Researcher: A lysine on one helix of the target, an ABM domain-containing protein from Francisella, sits amid side chains from a nanobody's framework and all three CDR loops. Residues are numbered sequentially along each chain, not by an antibody scheme.

The target is: MSEKIIVFVRLDSKNGRNSELYELAKKLIEPINSELGCIHYELGCNKDGTVFEVITFTDENSHKVHMDSKHVQNFLAEIKDLDVEIEIEKFKACT

The starting nanobody is: QVQLQESGGGLVQPGGSLRLSCAASGSIFRIFIYGWYRQDPGKGRELVALILAIGETKYAGSVKGRFTISRDNAKNTVYLEMSSLKPEDTAVYYCNALVLLPGGIIREFWGQGTQVTVSS

In silico complex, binder last:
Amino acid sequence: MSEKIIVFVRLDSKNGRNSELYELAKKLIEPINSELGCIHYELGCNKDGTVFEVITFTDENSHKVHMDSKHVQNFLAEIKDLDVEIEIEKFKACT
Amino acid sequence: QVQLQESGGGLVQPGGSLRLSCAASGSIFRIFIYGWYRQDPGKGRELVALILAIGETKYAGSVKGRFTISRDNAKNTVYLEMSSLKPEDTAVYYCNALVLLPGGIIREFWGQGTQVTVSS
Repeated sequence: MSEKIIVFVRLDSKNGRNSELYELAKKLIEPINSELGCIHYELGCNKDGTVFEVITFTDENSHKVHMDSKHVQNFLAEIKDLDVEIEIEKFKACT
Repeated sequence: QVQLQESGGGLVQPGGSLRLSCAASGSIFRIFIYGWYRQDPGKGRELVALILAIGETKYAGSVKGRFTISRDNAKNTVYLEMSSLKPEDTAVYYCNALVLLPGGIIREFWGQGTQVTVSS
């Protein structure tokens, strides 16, 4: 039985352009929610502008498909000028 | 840590060709994007080409049709085939990679650069 995968992502523009980063990340909401293996997607930010994502996938393979998707790859290309550090933490759901 | 090492630069006449290579080494889980940038002294770096893990490419308008970026994922190596070279292509060329590290950090790395000089 495949276990759900919960992914927490922290994104921070080291050159102070988190507002632009957030606007670009908003473009991901619809494509990510359209992924067959995506159960839930939340995008937010804290008061310092650091961007956070929480994504729940049906299984590990669905997370890999997400990482290989065109919309994720294009997002990574679009943010290159924003000097973004991205930290990903992956969890299996506790039952 | 990740290191990028460029090679293949040099002196070439206008209209000539060069092939740049860049090998990535170190603790690498995956490379999402390779890029080539170039820089004249005293100026900022400008994007030349990008190649995504899915194979899609993007080029600066000034090099489109003359330069080709490619990658060999088995060797963690990116290439830039440069043809129809012009004096304005003279620059230090830098390799760039967006890398997924073990432990879940995605970070950008740069090479030390290789000189390309186009002069008669």

Modeller: That lysine is the target's K80. The site covers a helical stretch from M67 to K80, the loop residue D83, and a strand from V84 to I88. Every structure and outcome here is computed, so real binding may differ.

Researcher: Is predicted binding lost with L50F in the nanobody?

Modeller: Yes, it declines. L50, in CDR2, rests against the target's K80, where leucine can cover the hydrocarbon part of the lysine. With phenylalanine there is no reliable bound pose. The rigid ring may be too bulky here, and L50 stays.

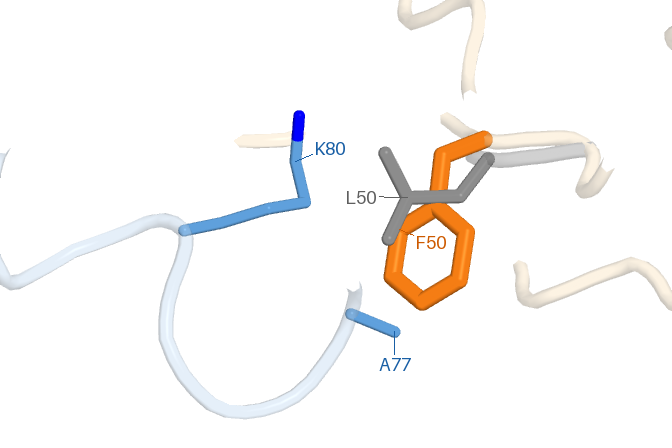
L50F beside the target's A77 and K80, with the old side chain gray, the new one orange and target residues blue. Here and below, any dashes link polar atoms that lie close in one sampled model; a bond that most other predictions lack is treated as absent in the text.

Researcher: I only want edits predicted to improve binding. Does F32Y qualify?

Modeller: It qualifies; predicted binding goes up. F32, in CDR1, lies against the target's M67 and L76. Tyrosine keeps those contacts, reaches Q73 and hydrogen bonds to the backbone of M67. Elsewhere, the binder's L52 meets A77, while its Y37 leaves K80. The likely benefit is a polar tip added without giving up the ring's hydrophobic contacts. F32Y joins the best design so far.

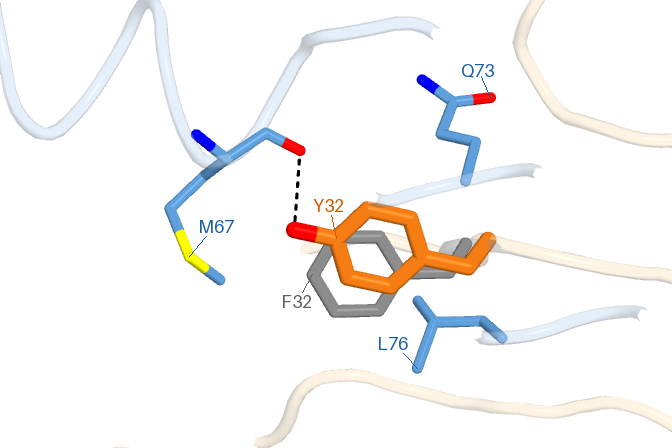
F32Y with the target's M67, Q73 and L76.

Researcher: Judge I106T: does predicted binding drop?

Modeller: Yes, it drops sharply. I106, in CDR3, makes a backbone hydrogen bond with the target's I86 and nestles against I86 and I88. Threonine leaves the model unable to place the binder with confidence. It branches like isoleucine but is smaller and polar, which probably suits this greasy patch poorly.

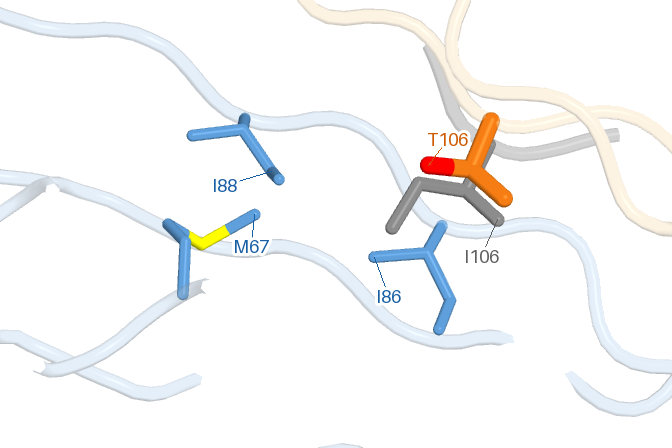
I106T laid onto the earlier design's pose, with the target's M67, I86 and I88.

Researcher: Does L98Y qualify as a predicted gain in binding?

Modeller: No, it is expected to lose a great deal. L98, in CDR3, touches the target's L76, leucine against leucine. No dependable pose emerges with tyrosine, so I can only infer that the larger ring and its hydroxyl lack room.

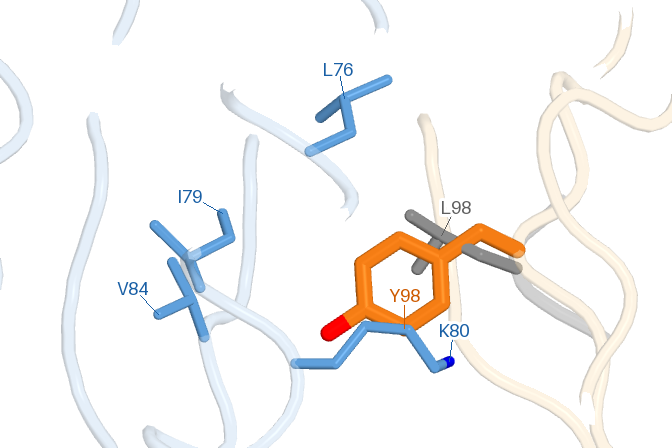
L98Y with the target's L76, I79, K80 and V84.

Researcher: How does modelled binding shift, if at all, with G104D?

Modeller: It shifts far downward. G104, in CDR3, pairs backbone to backbone with the target's I88. Aspartate gains a salt bridge to the target's K90, but that pairing disappears. So do the binder's hydrogen bonds from I106 to I86 and Y32 to M67, and its salt bridge from R107 to E85. Glycine may permit a loop shape that fits the strand, which the new charge pair cannot make up for.

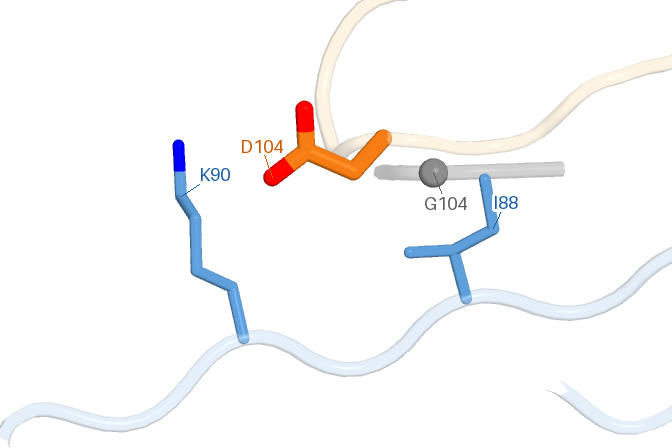
G104D with the target's I88 and K90.

Researcher: Does I54R improve predicted binding?

Modeller: No, it makes it much worse. I54, in CDR2, leans on the target's K70 and Q73, and its backbone hydrogen bonds to Q73. The arginine variant has no trustworthy pose. A positive charge beside K70 is a plausible cause.

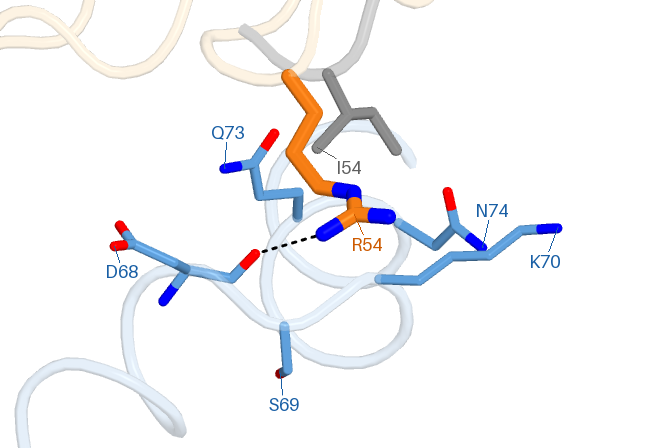
I54R with the target's D68, S69, K70, Q73 and N74.

Researcher: Is binding expected to be lost with E56R?

Modeller: Yes, it is predicted to fall steeply. E56, also in CDR2, forms a salt bridge with the target's K70. After the charge reversal, the model cannot settle on a complex, presumably because attraction has become repulsion. The best design so far still carries only F32Y.

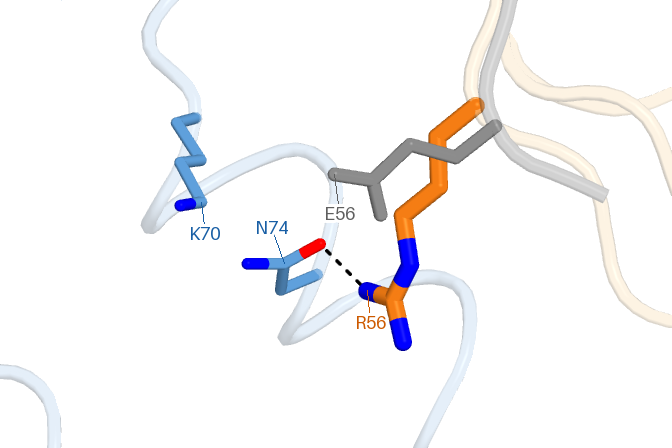
E56R with the target's K70 and N74.

Researcher: Does E108Q count as a predicted improvement?

Modeller: It does; modelled binding goes up. E108, in CDR3, makes a salt bridge with the target's K80 but also sits near the negative D83. Glutamine hydrogen bonds to D83 and to both the side chain and backbone of K80. The binder's Y37 returns to K80 and its I105 meets E85, although Y32 loses Q73 and its hydrogen bond to M67. A neutral amide can both donate and accept hydrogen bonds, and relief from repulsion probably outweighs the lost salt bridge. E108Q is carried forward.

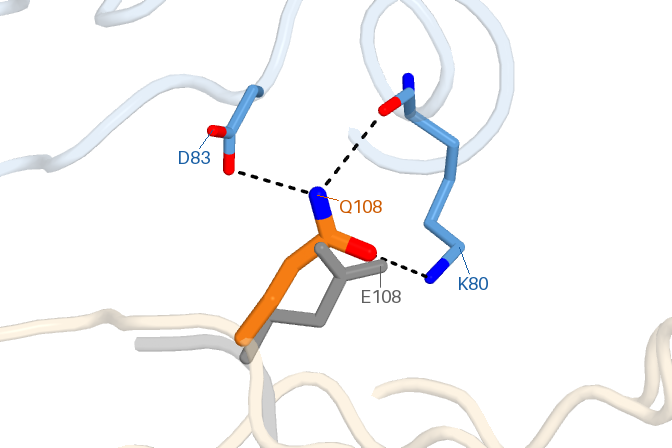
E108Q with the target's K80 and D83.

Researcher: Judge I54Y: does modelled binding drop?

Modeller: No, it holds about steady. Like isoleucine, tyrosine lies against the target's K70 and Q73. It adds hydrogen bonds to N74 and, through its backbone, to Q73, while the binder's Y32 regains its bond to M67. The contacts don't explain why these additions bring no clear gain. I54 stays.

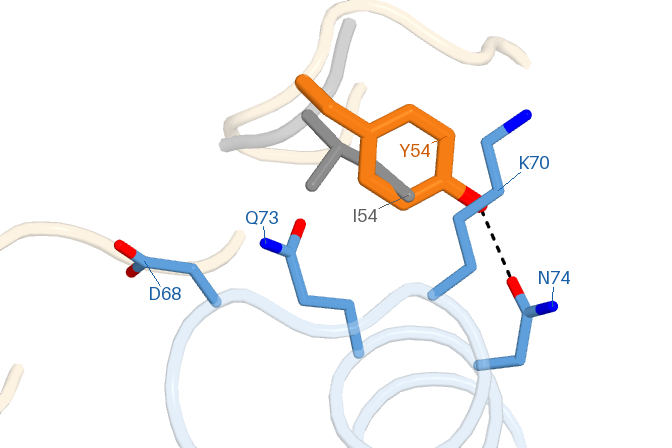
I54Y with the target's D68, K70, Q73 and N74.

Researcher: Should L52T be considered a predicted gain?

Modeller: No, predicted binding is roughly neutral. L52, in CDR2, touches the target's Q73 and A77. The shorter threonine keeps only Q73, but the binder's L50 picks up A77, which may compensate. This round leaves the best design so far unchanged.

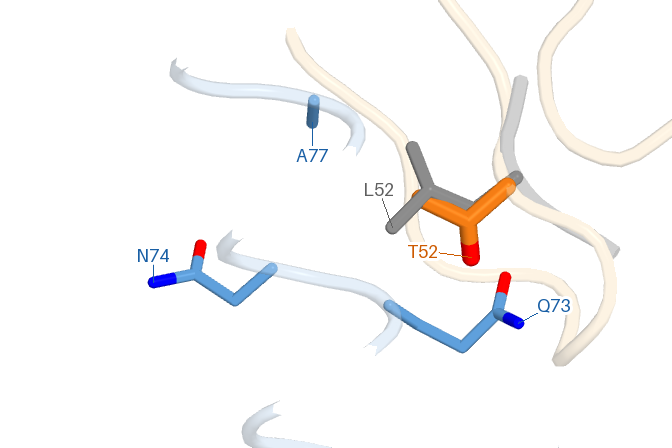
L52T with the target's Q73, N74 and A77.

Researcher: Which way does predicted binding move, if at all, with N96Y?

Modeller: It moves down a long way. N96, in CDR3, hydrogen bonds to the target's K80. Tyrosine only grazes that lysine, and the binder's I33 and Y37 lose contact with it, as does the hydrogen bond from Q108 to its side chain. The ring seems to unsettle the whole group around K80.

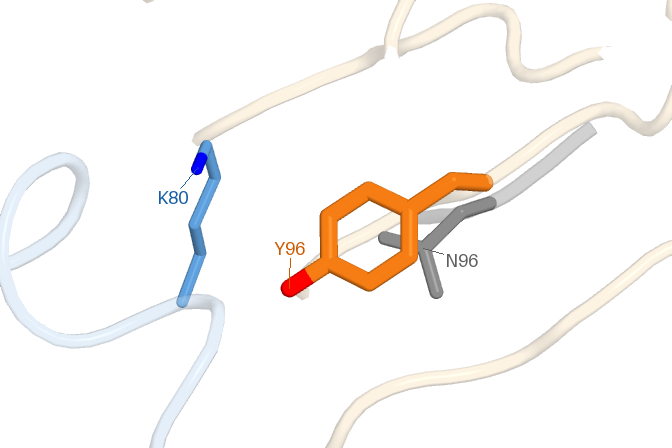
N96Y with the target's K80.

Researcher: Does I54A improve modelled binding?

Modeller: No, the prediction is worse. Where isoleucine covers the target's K70 and Q73, alanine makes no lasting contact. The binder also loses the backbone hydrogen bond from A53 to Q73 and the salt bridge from E56 to K70. That suggests a large side chain here steadies its CDR2 neighbours.

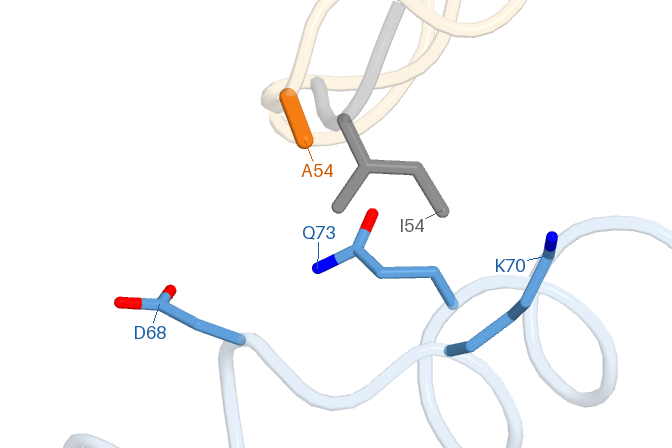
I54A with the target's D68, K70 and Q73.

Researcher: Is predicted binding lost with N96A?

Modeller: Yes, it declines heavily. Alanine cannot make asparagine's hydrogen bond and hardly reaches the target's K80. Since both a larger and a smaller residue fare badly, crowding alone is an unlikely explanation. The position appears to need a well-placed acceptor for the lysine's amino group.

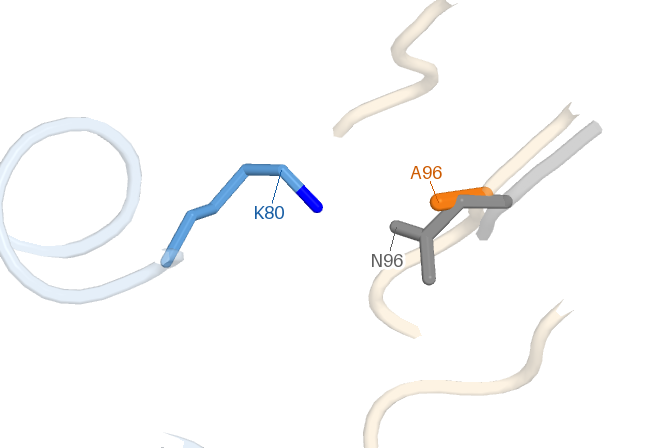
N96A with the target's K80.

Researcher: Does I106M raise predicted binding?

Modeller: Yes, it goes up. Methionine keeps isoleucine's backbone hydrogen bond and side-chain contact with the target's I86, and trades I88 for L76. Its longer, flexible chain thus spans strand and helix. Together with the threonine result, this suggests that the spot rewards hydrophobic reach. I106M joins F32Y/E108Q in the best design so far.

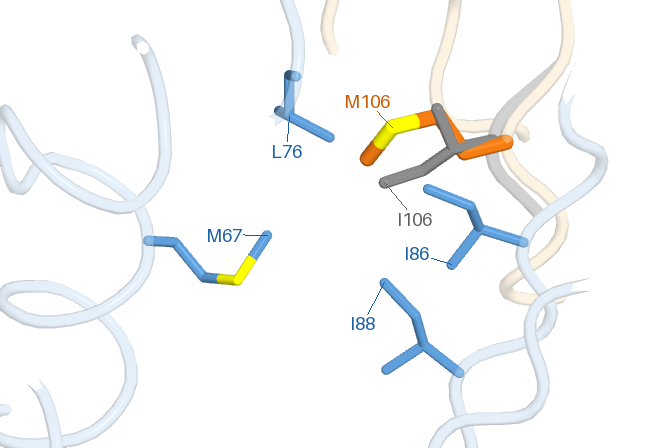
I106M with the target's M67, L76, I86 and I88.

Researcher: Judge I54Q: is binding expected to drop?

Modeller: Yes, it drops in the prediction. Glutamine touches the target's D68 instead of K70 and Q73. The backbone hydrogen bond to Q73 goes, as does the salt bridge from the binder's E56 to K70. Comparing isoleucine and tyrosine with arginine, alanine and glutamine, I infer that this position needs a broad nonpolar surface, beyond mere length.

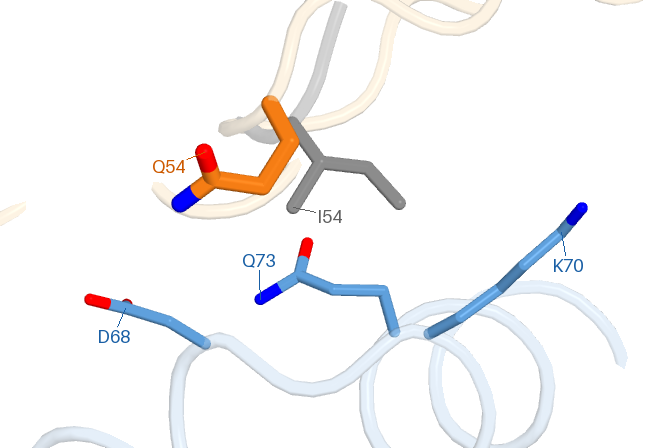
I54Q with the target's D68, K70 and Q73.

Researcher: Should L50A be considered a predicted gain?

Modeller: No, it loses much of the modelled binding. Leucine reaches the target's K80, whereas alanine has no consistent contact with the target. With phenylalanine also unfavorable, a medium-sized hydrophobic side chain seems to fit best. L50 stays.

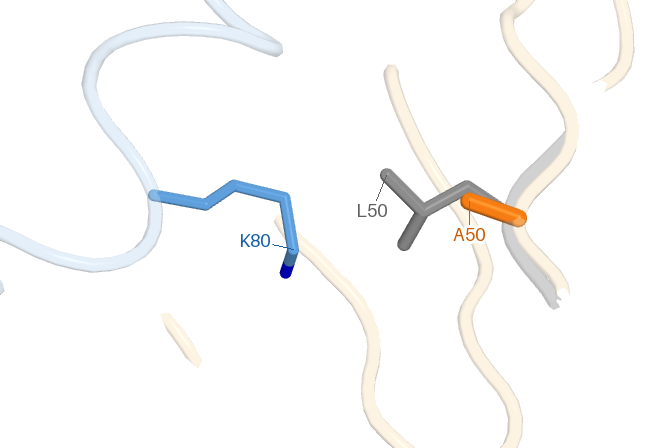
L50A with the target's K80.

Researcher: Which design comes out best overall?

Modeller: The one carrying F32Y/I106M/E108Q, which has a confidently modelled interface and is predicted to bind far better than the start.

Its sequence is: QVQLQESGGGLVQPGGSLRLSCAASGSIFRIYIYGWYRQDPGKGRELVALILAIGETKYAGSVKGRFTISRDNAKNTVYLEMSSLKPEDTAVYYCNALVLLPGGIMRQFWGQGTQVTVSS

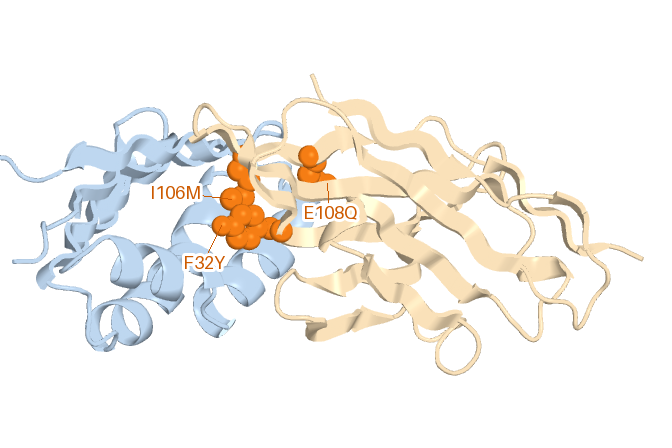
The whole final complex, with the target pale blue, the binder pale orange and side chains that differ from the start as orange spheres.

Researcher: What does this target want from a binder?

Modeller: Around the target's K80, the predictions favor hydrophobic cover from the binder's I33, Y37 and L50, with neutral hydrogen-bonding amides at 96 and 108. Near M67 and L76, they favor tyrosine at binder position 32 and leucine at 98. The tyrosine's hydrogen bond comes and goes and is absent from the final model, so it may not be the whole reason. Along the target's strand, they favor backbone pairing through the binder's G104 and a long hydrophobic residue at 106.

At the target's K70 and Q73, they favor a sizeable, largely nonpolar side chain at binder position 54 and an acid at 56, while 52 tolerates threonine. Salt bridges from the binder's R30 to D68 and R107 to E85 also appear in the final model, though no round edits them.

The predictions argue against positive charge near the target's K70 and an acid beside its D83. In the binder, they disfavor aromatic rings at 50, 96 or 98, alanine at 50, 54 or 96, a small polar residue at 106, and a new salt bridge that comes at the cost of the strand pairing.